# Reading a protease surface: a minibinder against PepD

The target is the putative serine protease PepD from Micromonosporaceae, possibly a single domain of it: MLVLGSGTSGALVAERMAGGGTPLAAATTSIDSLSGVVAAVSPSIVTVQVDGSGGTVLGSGVVLDADGLILTNAHVVASGGRATVELADGRTAPATVVGRDSRADLALLRASGLSGLTPATLGSDATLHVGDAVLAFGSPLGLAGTVTSGIVSALGRSVDDLSGLVQTDAAINHGNSGGALVDTAGRVVGINVAIATTGEDSGSIGLGFAIPVDTVRAVVARLQA

The starting design is an 89-residue minibinder: MRRKLSEEQEELAREAARAAARKEAEKIIKKKGLKKKPKIEIEVKRVSPPDGGPVSSSDDGVFYFVADVDIKYEDGEEKVRIPLKVEYI

Co-folded model of the target and the binder:
């Protein structure tokens, strides 16, 4: 366990006092930190590898239950090839696509033979506001997850099919496709899906986009019904 | 099946392009320092890749758009055309 950071009183450490003086009261400090969020969330982020005749696709996924239900992007698994999931602790398992919504770009996998996984905590669109700090998680290599930081840059309006994407300036790339966009409380607020750049040079800005967590909930419920 | 996925991917890509165009429009507005927020209207059109391939050509989840943005101020309007690339990751 790392030393607790700041977050409450900057009070004292319980050290052994020498001599006949009065023992100094121990103080406990608790710090919520981005590294603490990373440590709490990373076990729920997996690498998804799909091997087909056209080659290998790598993406990320999010653990939804302890028994191997994994959420990823539909485009990661679109080839129909053999899917393999690698956990943060290095365990690997074959996986099958058990549901897919190509319009929402979400898919559910069942990784076989796994138990004791750490499910992600899903948040709510209602608690997310422009300017909120977020972390983008992905683990395409399986050995060291990619975590980038940023803010919610914009929130769209919900419409029937996919409007209302979460925009972020956290760096989103192929390494975190299908991974989680997470708030500072460690709750998933979106699933990373796409980037947009202006112009051919990409010299302007790149915007990252995530599927909002309330859309994720609705799609997952539908796919499991 | 792969062709059907590309059509469904275009729908989400179009929404991402619209969002990116709005962000660019907001940068333009912010530089003007206006007190009242102008109305923004955005129309997104899919276009050919810059290297001249056909519009229907999809390169593994990469889409090219042009957004026609109309920014309506109290005393006029500004029209901007923004080329955009959306890439599934």
């Amino acid at each position: 366990m790392l030393v607790l950071g700041s977050g409450t009183s900057g009070a004292l450490v319980a050290e052994r006092m020498a001599g006949g003086g009065t023992p100094l009261a121990a103080a406990t400090t608790s710090i919520d930190s981005l590294s603490g969020v990373v440590a709490a969330v990373s076990p729920s982020i997996v690498t998804v590898q799909v091997d087909g005749s056209g080659g290998t696709v790598l993406g990320s996924g999010v653990v939804l239950d302890a028994d191997g239900l994994i959420l990823t992007n539909a485009h990661v698994v679109a080839s129909g090839g053999r899917a393999t999931v690698e956990l943060a602790d290095g365990r690997t398992a074959p996986a099958t696509v058990v549901g897919r919504d190509s319009r929402a770009d979400l898919a559910l996998l069942r990784a076989s033979g796994l138990s004791g996984l750490t499910p992600a905590t899903l948040g709510s669109d209602a608690t997310l506001h422009v300017g909120d700090a977020v972390l983008a998680f992905g683990s395409p290599l399986g050995l060291a997850g990619t975590v980038t930081s940023g803010i919610v840059s914009a929130l769209g309006r919900s419409v029937d099919d996919l409007s209302g994407l979460v925009q972020t300036d956290a760096a989103i790339n192929h390494g975190n496709s299908g991974g989680a966009l997470v708030d500072t409380a460690g709750r998933v607020v979106g699933i990373n899906v796409a980037i947009a750049t202006t112009g051919e040079d990409s010299g302007s800005i790149g915007l990252g986009f995530a599927i909002p967590v309330d859309t994720v909930r609705a799609v997952v419920a539908r796919l499991q019904a | 099946m792969r062709r059907k996925l590309s059509e469904e991917q275009e729908e989400l890509a179009r929404e991402a392009a619209r969002a990116a165009a709005r962000k660019e429009a907001e940068k333009i507005i912010k530089k003007k320092g206006l007190k009242k927020k102008p109305k923004i209207e955005i129309e997104v059109k899919r276009v050919s890749p810059p290297d001249g391939g056909p519009v229907s050509s999809s390169d593994d989840g990469v889409f090219y758009f042009v957004a026609d943005v109309d920014i309506k101020y109290e005393d006029g309007e500004e029209k901007v055309r923004i080329p955009l690339k959306v890439e599934y990751i």

The binder meets the site with two elements. Its first helix lies across target residues S102, R103, L165, Q167, L207 and F209. Its third strand and C-terminus form backbone hydrogen bonds along the target's V193 to G199 segment, ending near H75, D105 and S177.

Nothing here has been assayed: every structure and every effect on binding is a model's prediction.

## 1. L12->Q + A20->Y

On the binder's helix, L12 packs against the target's L165 and V193, while A20 grazes A196, L207 and F209. Introducing these edits sharply decreases predicted affinity. No reliable pose emerges. A polar amide on a hydrophobic patch could be responsible, as could a large ring in a tight space.

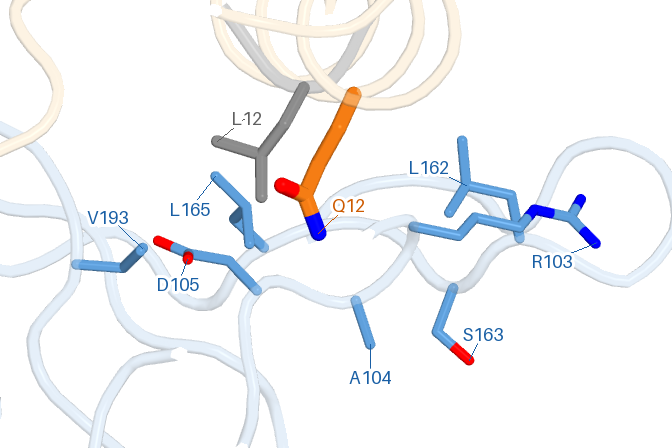
L12->Q near target L165 and V193, with the old side chain gray, the new one orange and target residues blue. Dashes in these pictures mark polar contacts in a single prediction; the text follows the consensus of the predictions, so the two can differ.

## 2. Y88->F + I89->V

Binder Y88 rests on target H75, D105 and V193, and the terminal I89 nestles among I172 to H174, S177 and V193 to I195. The computed verdict is stabilizing, and this mutant becomes the running best.

F88 keeps the same partners without a hydroxyl. V89 touches less of the target, and its backbone trades a hydrogen bond to S177 for one to H174. Binder E8 also gains a hydrogen bond to target S102. The trimmed end may seat more comfortably, though neither edit can be credited alone.

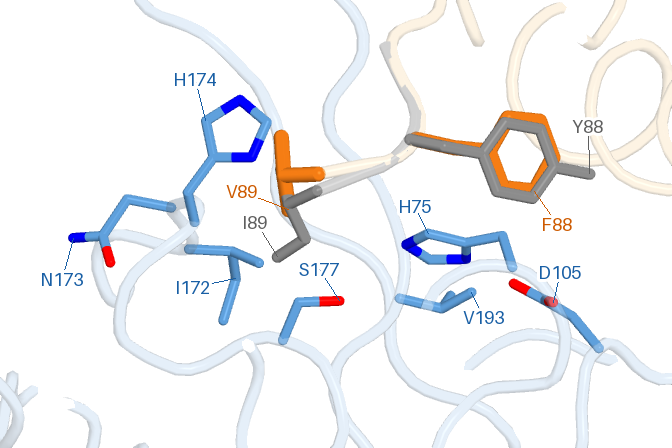
Y88->F and I89->V among target H75, D105, H174, S177 and V193.

## 3. A16->R + R22->H

In the helix, A16 packs on target F209 and R22 brushes D160. With these edits in place, the target is predicted to be engaged far worse than by the running best. The model finds no dependable pose. A long, charged arginine probably fits poorly where a methyl group met an aromatic ring.

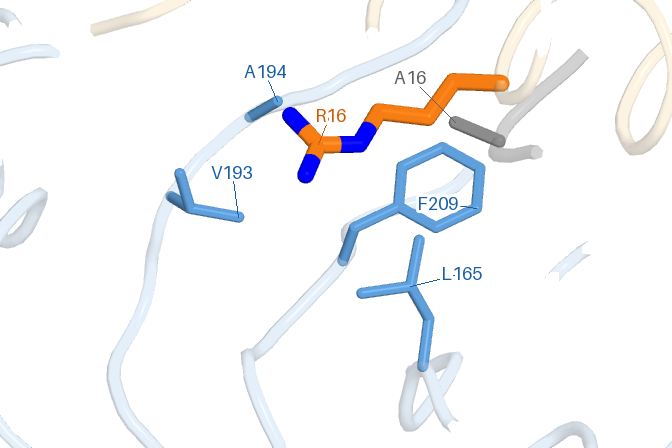
A16->R beside target L165, V193 and F209.

## 4. P83->R + V89->F

Binder P83 pairs its backbone with target G199, and V89 packs on N173, H174, S177 and I195. The edits greatly decrease predicted affinity.

R83 keeps the pairing and adds a salt bridge to target E200, but F89 loses the terminal backbone bonds to V193 and H174, forming one to H75 instead. The ring may pry the strand's end loose, and losing proline's rigidity may also cost something.

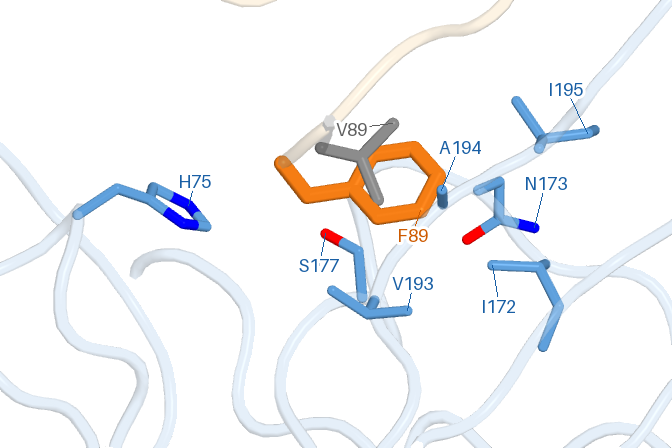
V89->F near target H75, N173, S177 and I195.

## 5. A16->R + F88->V

Binder A16 sits against target F209, and F88 against H75, D105 and V193. The modelled verdict is strongly destabilizing. Again a mutant carrying R16 has no credible pose, although shrinking the ring at 88 could be harmful in itself.

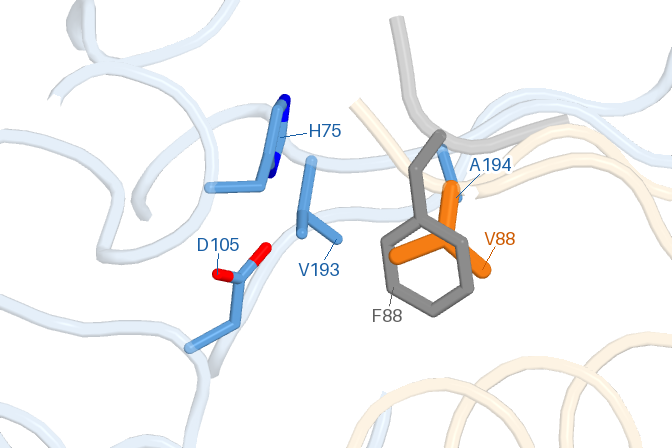
F88->V, laid onto the earlier design's pose, with target H75, D105 and V193.

## 6. E87->M + F88->Y

Binder E87 bonds to target I195 through its backbone, next to F88 on H75, D105 and V193. With both replaced, predicted engagement is worse than for the running best.

M87 adds packing on H174 and I195, and Y88 keeps the ring's partners, so the contacts do not explain the decline. It is consistent with a preference for phenylalanine at 88, but M87 clouds the comparison.

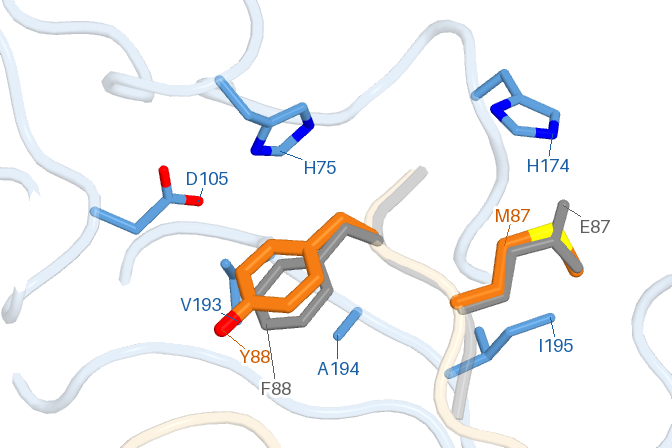
E87->M and F88->Y near target H75, D105, H174 and I195.

## 7. A16->K + K85->R

Binder A16 touches target F209, while K85 pairs its backbone with T197. Introducing these edits cuts predicted affinity steeply. No pose can be trusted. Arginine can make the same backbone bond as lysine, so suspicion falls on the long side chain at 16.

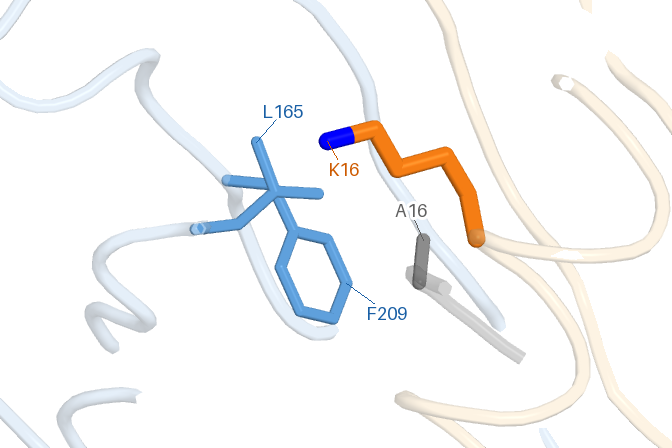
A16->K, laid onto the earlier design's pose, beside target L165 and F209.

## 8. Q9->I + A16->M

Binder Q9 only skims target H75, and A16 packs on F209. The pair is computed to be strongly destabilizing.

The binder shifts: M16 reaches A196, I205 and L207, I9 makes faint contact with S158 and D160, and L12 leaves L165 for F209. Methionine is uncharged, which suggests that size alone is a problem at 16, perhaps because the helix runs close to the target there.

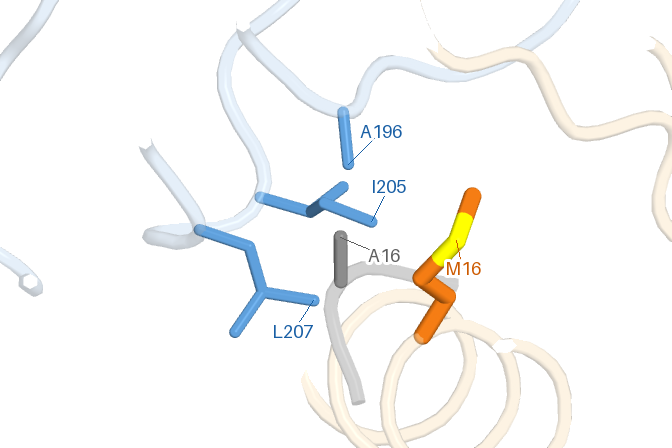
A16->M, with the old binder laid onto the new pose, near target A196, I205 and L207.

## 9. E87->Y + V89->F

Both old residues hold the binder's end by backbone bonds, E87 to target I195 and V89 to H174 and V193. With these edits, the model has the target engaged worse than by the running best.

Y87 adds packing on I195 and T197. F89 reaches I172 but loses both the backbone bonds and the contact with S177. Extra packing apparently fails to compensate for a loosened terminus.

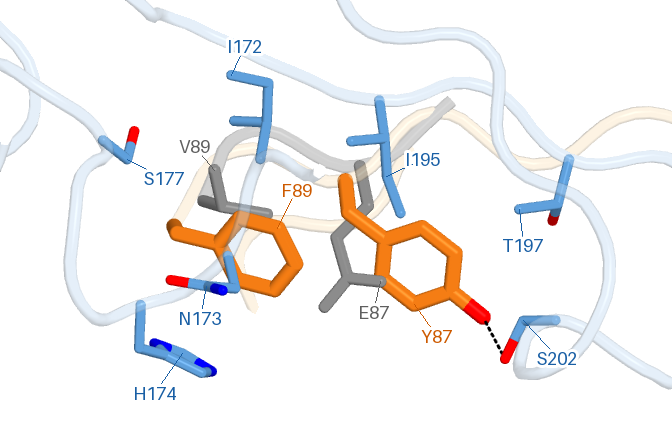
E87->Y and V89->F near target I172, H174, I195 and T197.

## 10. R18->N + V89->Y

Binder R18 has no lasting target contact, whereas V89 is tucked beside target H174, S177 and I195. The edits decrease predicted affinity.

N18 likewise makes no lasting contact. Y89 packs on I172 to H174 and I195 without the terminal backbone bonds, again suggesting that a ring is too bulky to let the chain end settle.

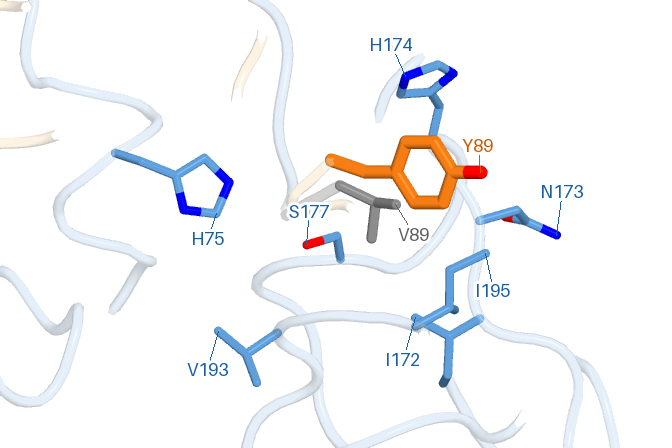
V89->Y among target I172, H174, S177 and V193.

## 11. A19->Y + E24->D

In the helix, A19 packs on target F209 and E24 on T198. The predicted verdict is strongly destabilizing. Without a reliable pose, the cause stays open: the tyrosine may be poorly accommodated, or aspartate, shorter and less favorable in helices, may disturb the contact with T198.

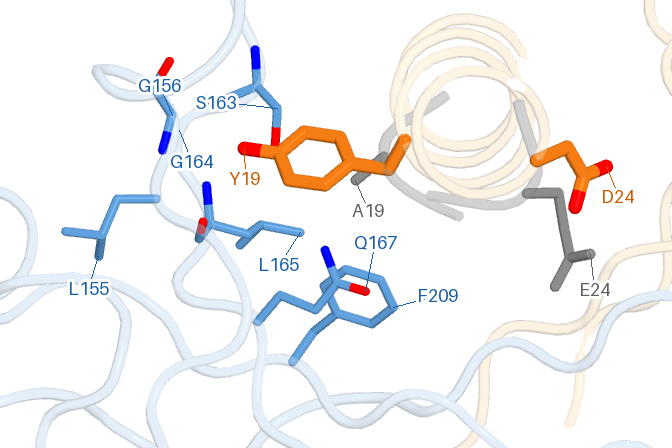
A19->Y and E24->D, laid onto the earlier design's pose, with target L155, L165, Q167 and F209.

## 12. A19->F + K23->H

Binder A19 touches target F209, and K23, a helical turn later, touches L207. With these edits in place, the target is predicted to be engaged far better, and this mutant becomes the running best.

F19 spreads across A154, L155, G156, L165, Q167 and F209, while H23 keeps the L207 contact. Binder R3 also gains packing on H75 and H174 and a hydrogen bond to the L58 backbone. Filling a largely nonpolar hollow with F19 is the likeliest explanation, though it is not isolated from H23. Mutant 11 also had a ring here, so its hydroxyl or its accompanying D24 presumably made the difference.

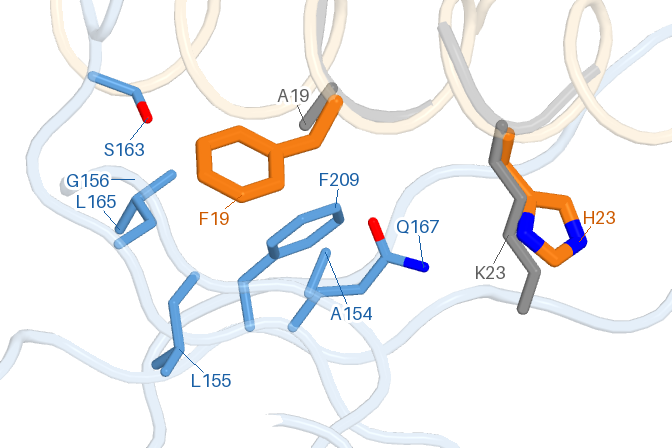
A19->F and K23->H, with target A154, L155, G156, L165, Q167 and F209.

## 13. F19->R + V89->I

Binder F19 fills the hollow beside target F209, and V89 anchors the terminus near S177. Introducing these edits greatly lowers predicted affinity.

R19 keeps F209 and hydrogen-bonds to the L165 backbone but gives up the other packing. The pose shifts and R3 loses its hold. I89 recovers most of its starting contacts, so the lost ring at 19 is the likelier cause.

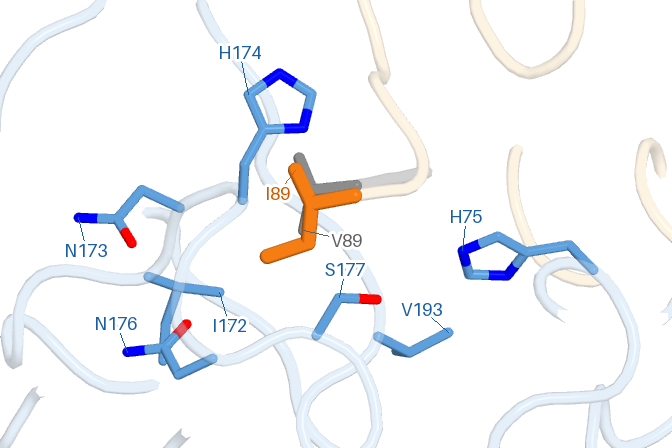
V89->I near target I172, H174, S177 and V193.

## 14. L5->M + E15->R

Binder L5 packs on target H75, while E15 lies on L162 and S163 and hydrogen-bonds to the S163 backbone. The computed verdict is about neutral, and the running best stands.

M5 and R15 make only glancing contacts, and the hydrogen bonds from R3 to L58 and Q9 to D105 disappear. These peripheral interactions seem to contribute little.

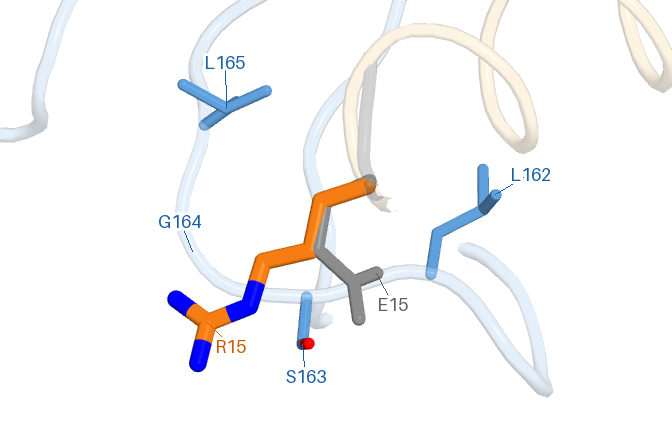
E15->R beside target L162, S163, G164 and L165.

## 15. Q9->K + F88->V

Binder Q9 now hydrogen-bonds to target D105, which F88 also contacts along with H75 and V193. With both replaced, modelled engagement is far worse than for the running best.

K9 turns to H75, V88 scarcely reaches the target, and R3 loses its contacts. Since mutant 14 tolerates losing the Q9 bond, the space vacated by the ring is the more probable cause.

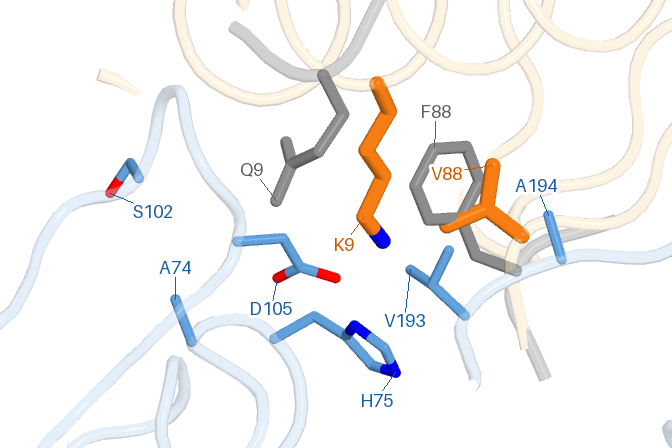
Q9->K and F88->V near target H75, D105 and V193.

## 16. F19->R + F88->L

These binder rings rest on separate target patches, F19 around L165 and F209 and F88 around H75, D105 and V193. Replacing them sharply decreases predicted affinity.

The pose shifts. R19 retains F209 and bonds to the A154 and L165 backbones, while L88 keeps only H75. Polar bonds and a smaller aliphatic group appear to be poor substitutes for broad aromatic packing.

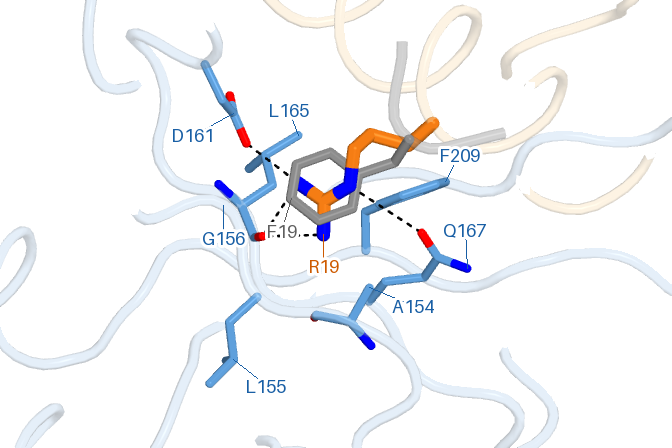
F19->R among target A154, L155, L165, Q167 and F209.

## What the target asks of a binder

The overall best is mutant 12, which carries Y88->F + I89->V + A19->F + K23->H and is predicted to bind far better than the start, with a confidently modelled interface.

Its sequence is: MRRKLSEEQEELAREAARFAARHEAEKIIKKKGLKKKPKIEIEVKRVSPPDGGPVSSSDDGVFYFVADVDIKYEDGEEKVRIPLKVEFV

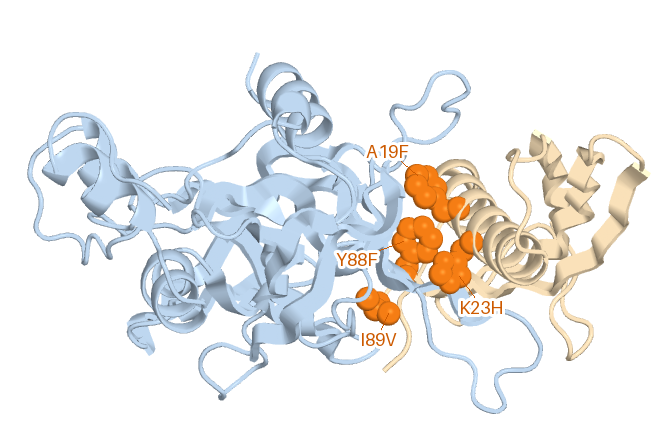
The final complex, with the target pale blue, the binder pale orange and side chains that differ from the start as orange spheres.

Because edits always come in pairs, preferences at single positions remain inferences. On the binder's helix, the predictions favor phenylalanine at 19, in the hollow by target L165 and F209, and a small alanine at 16. They support keeping L12 on L165 and A20 small, though these change only together. H23 against L207 accompanies the large gain, while positions 5 and 15 appear tolerant.

On the strand, the predictions favor intact backbone pairing from binder positions 83 to 89, phenylalanine at 88 against target H75, D105 and V193, and a compact valine at 89 beside S177. They disfavor long side chains at 16, arginine at 19, smaller aliphatic residues at 88 and aromatic rings at 89.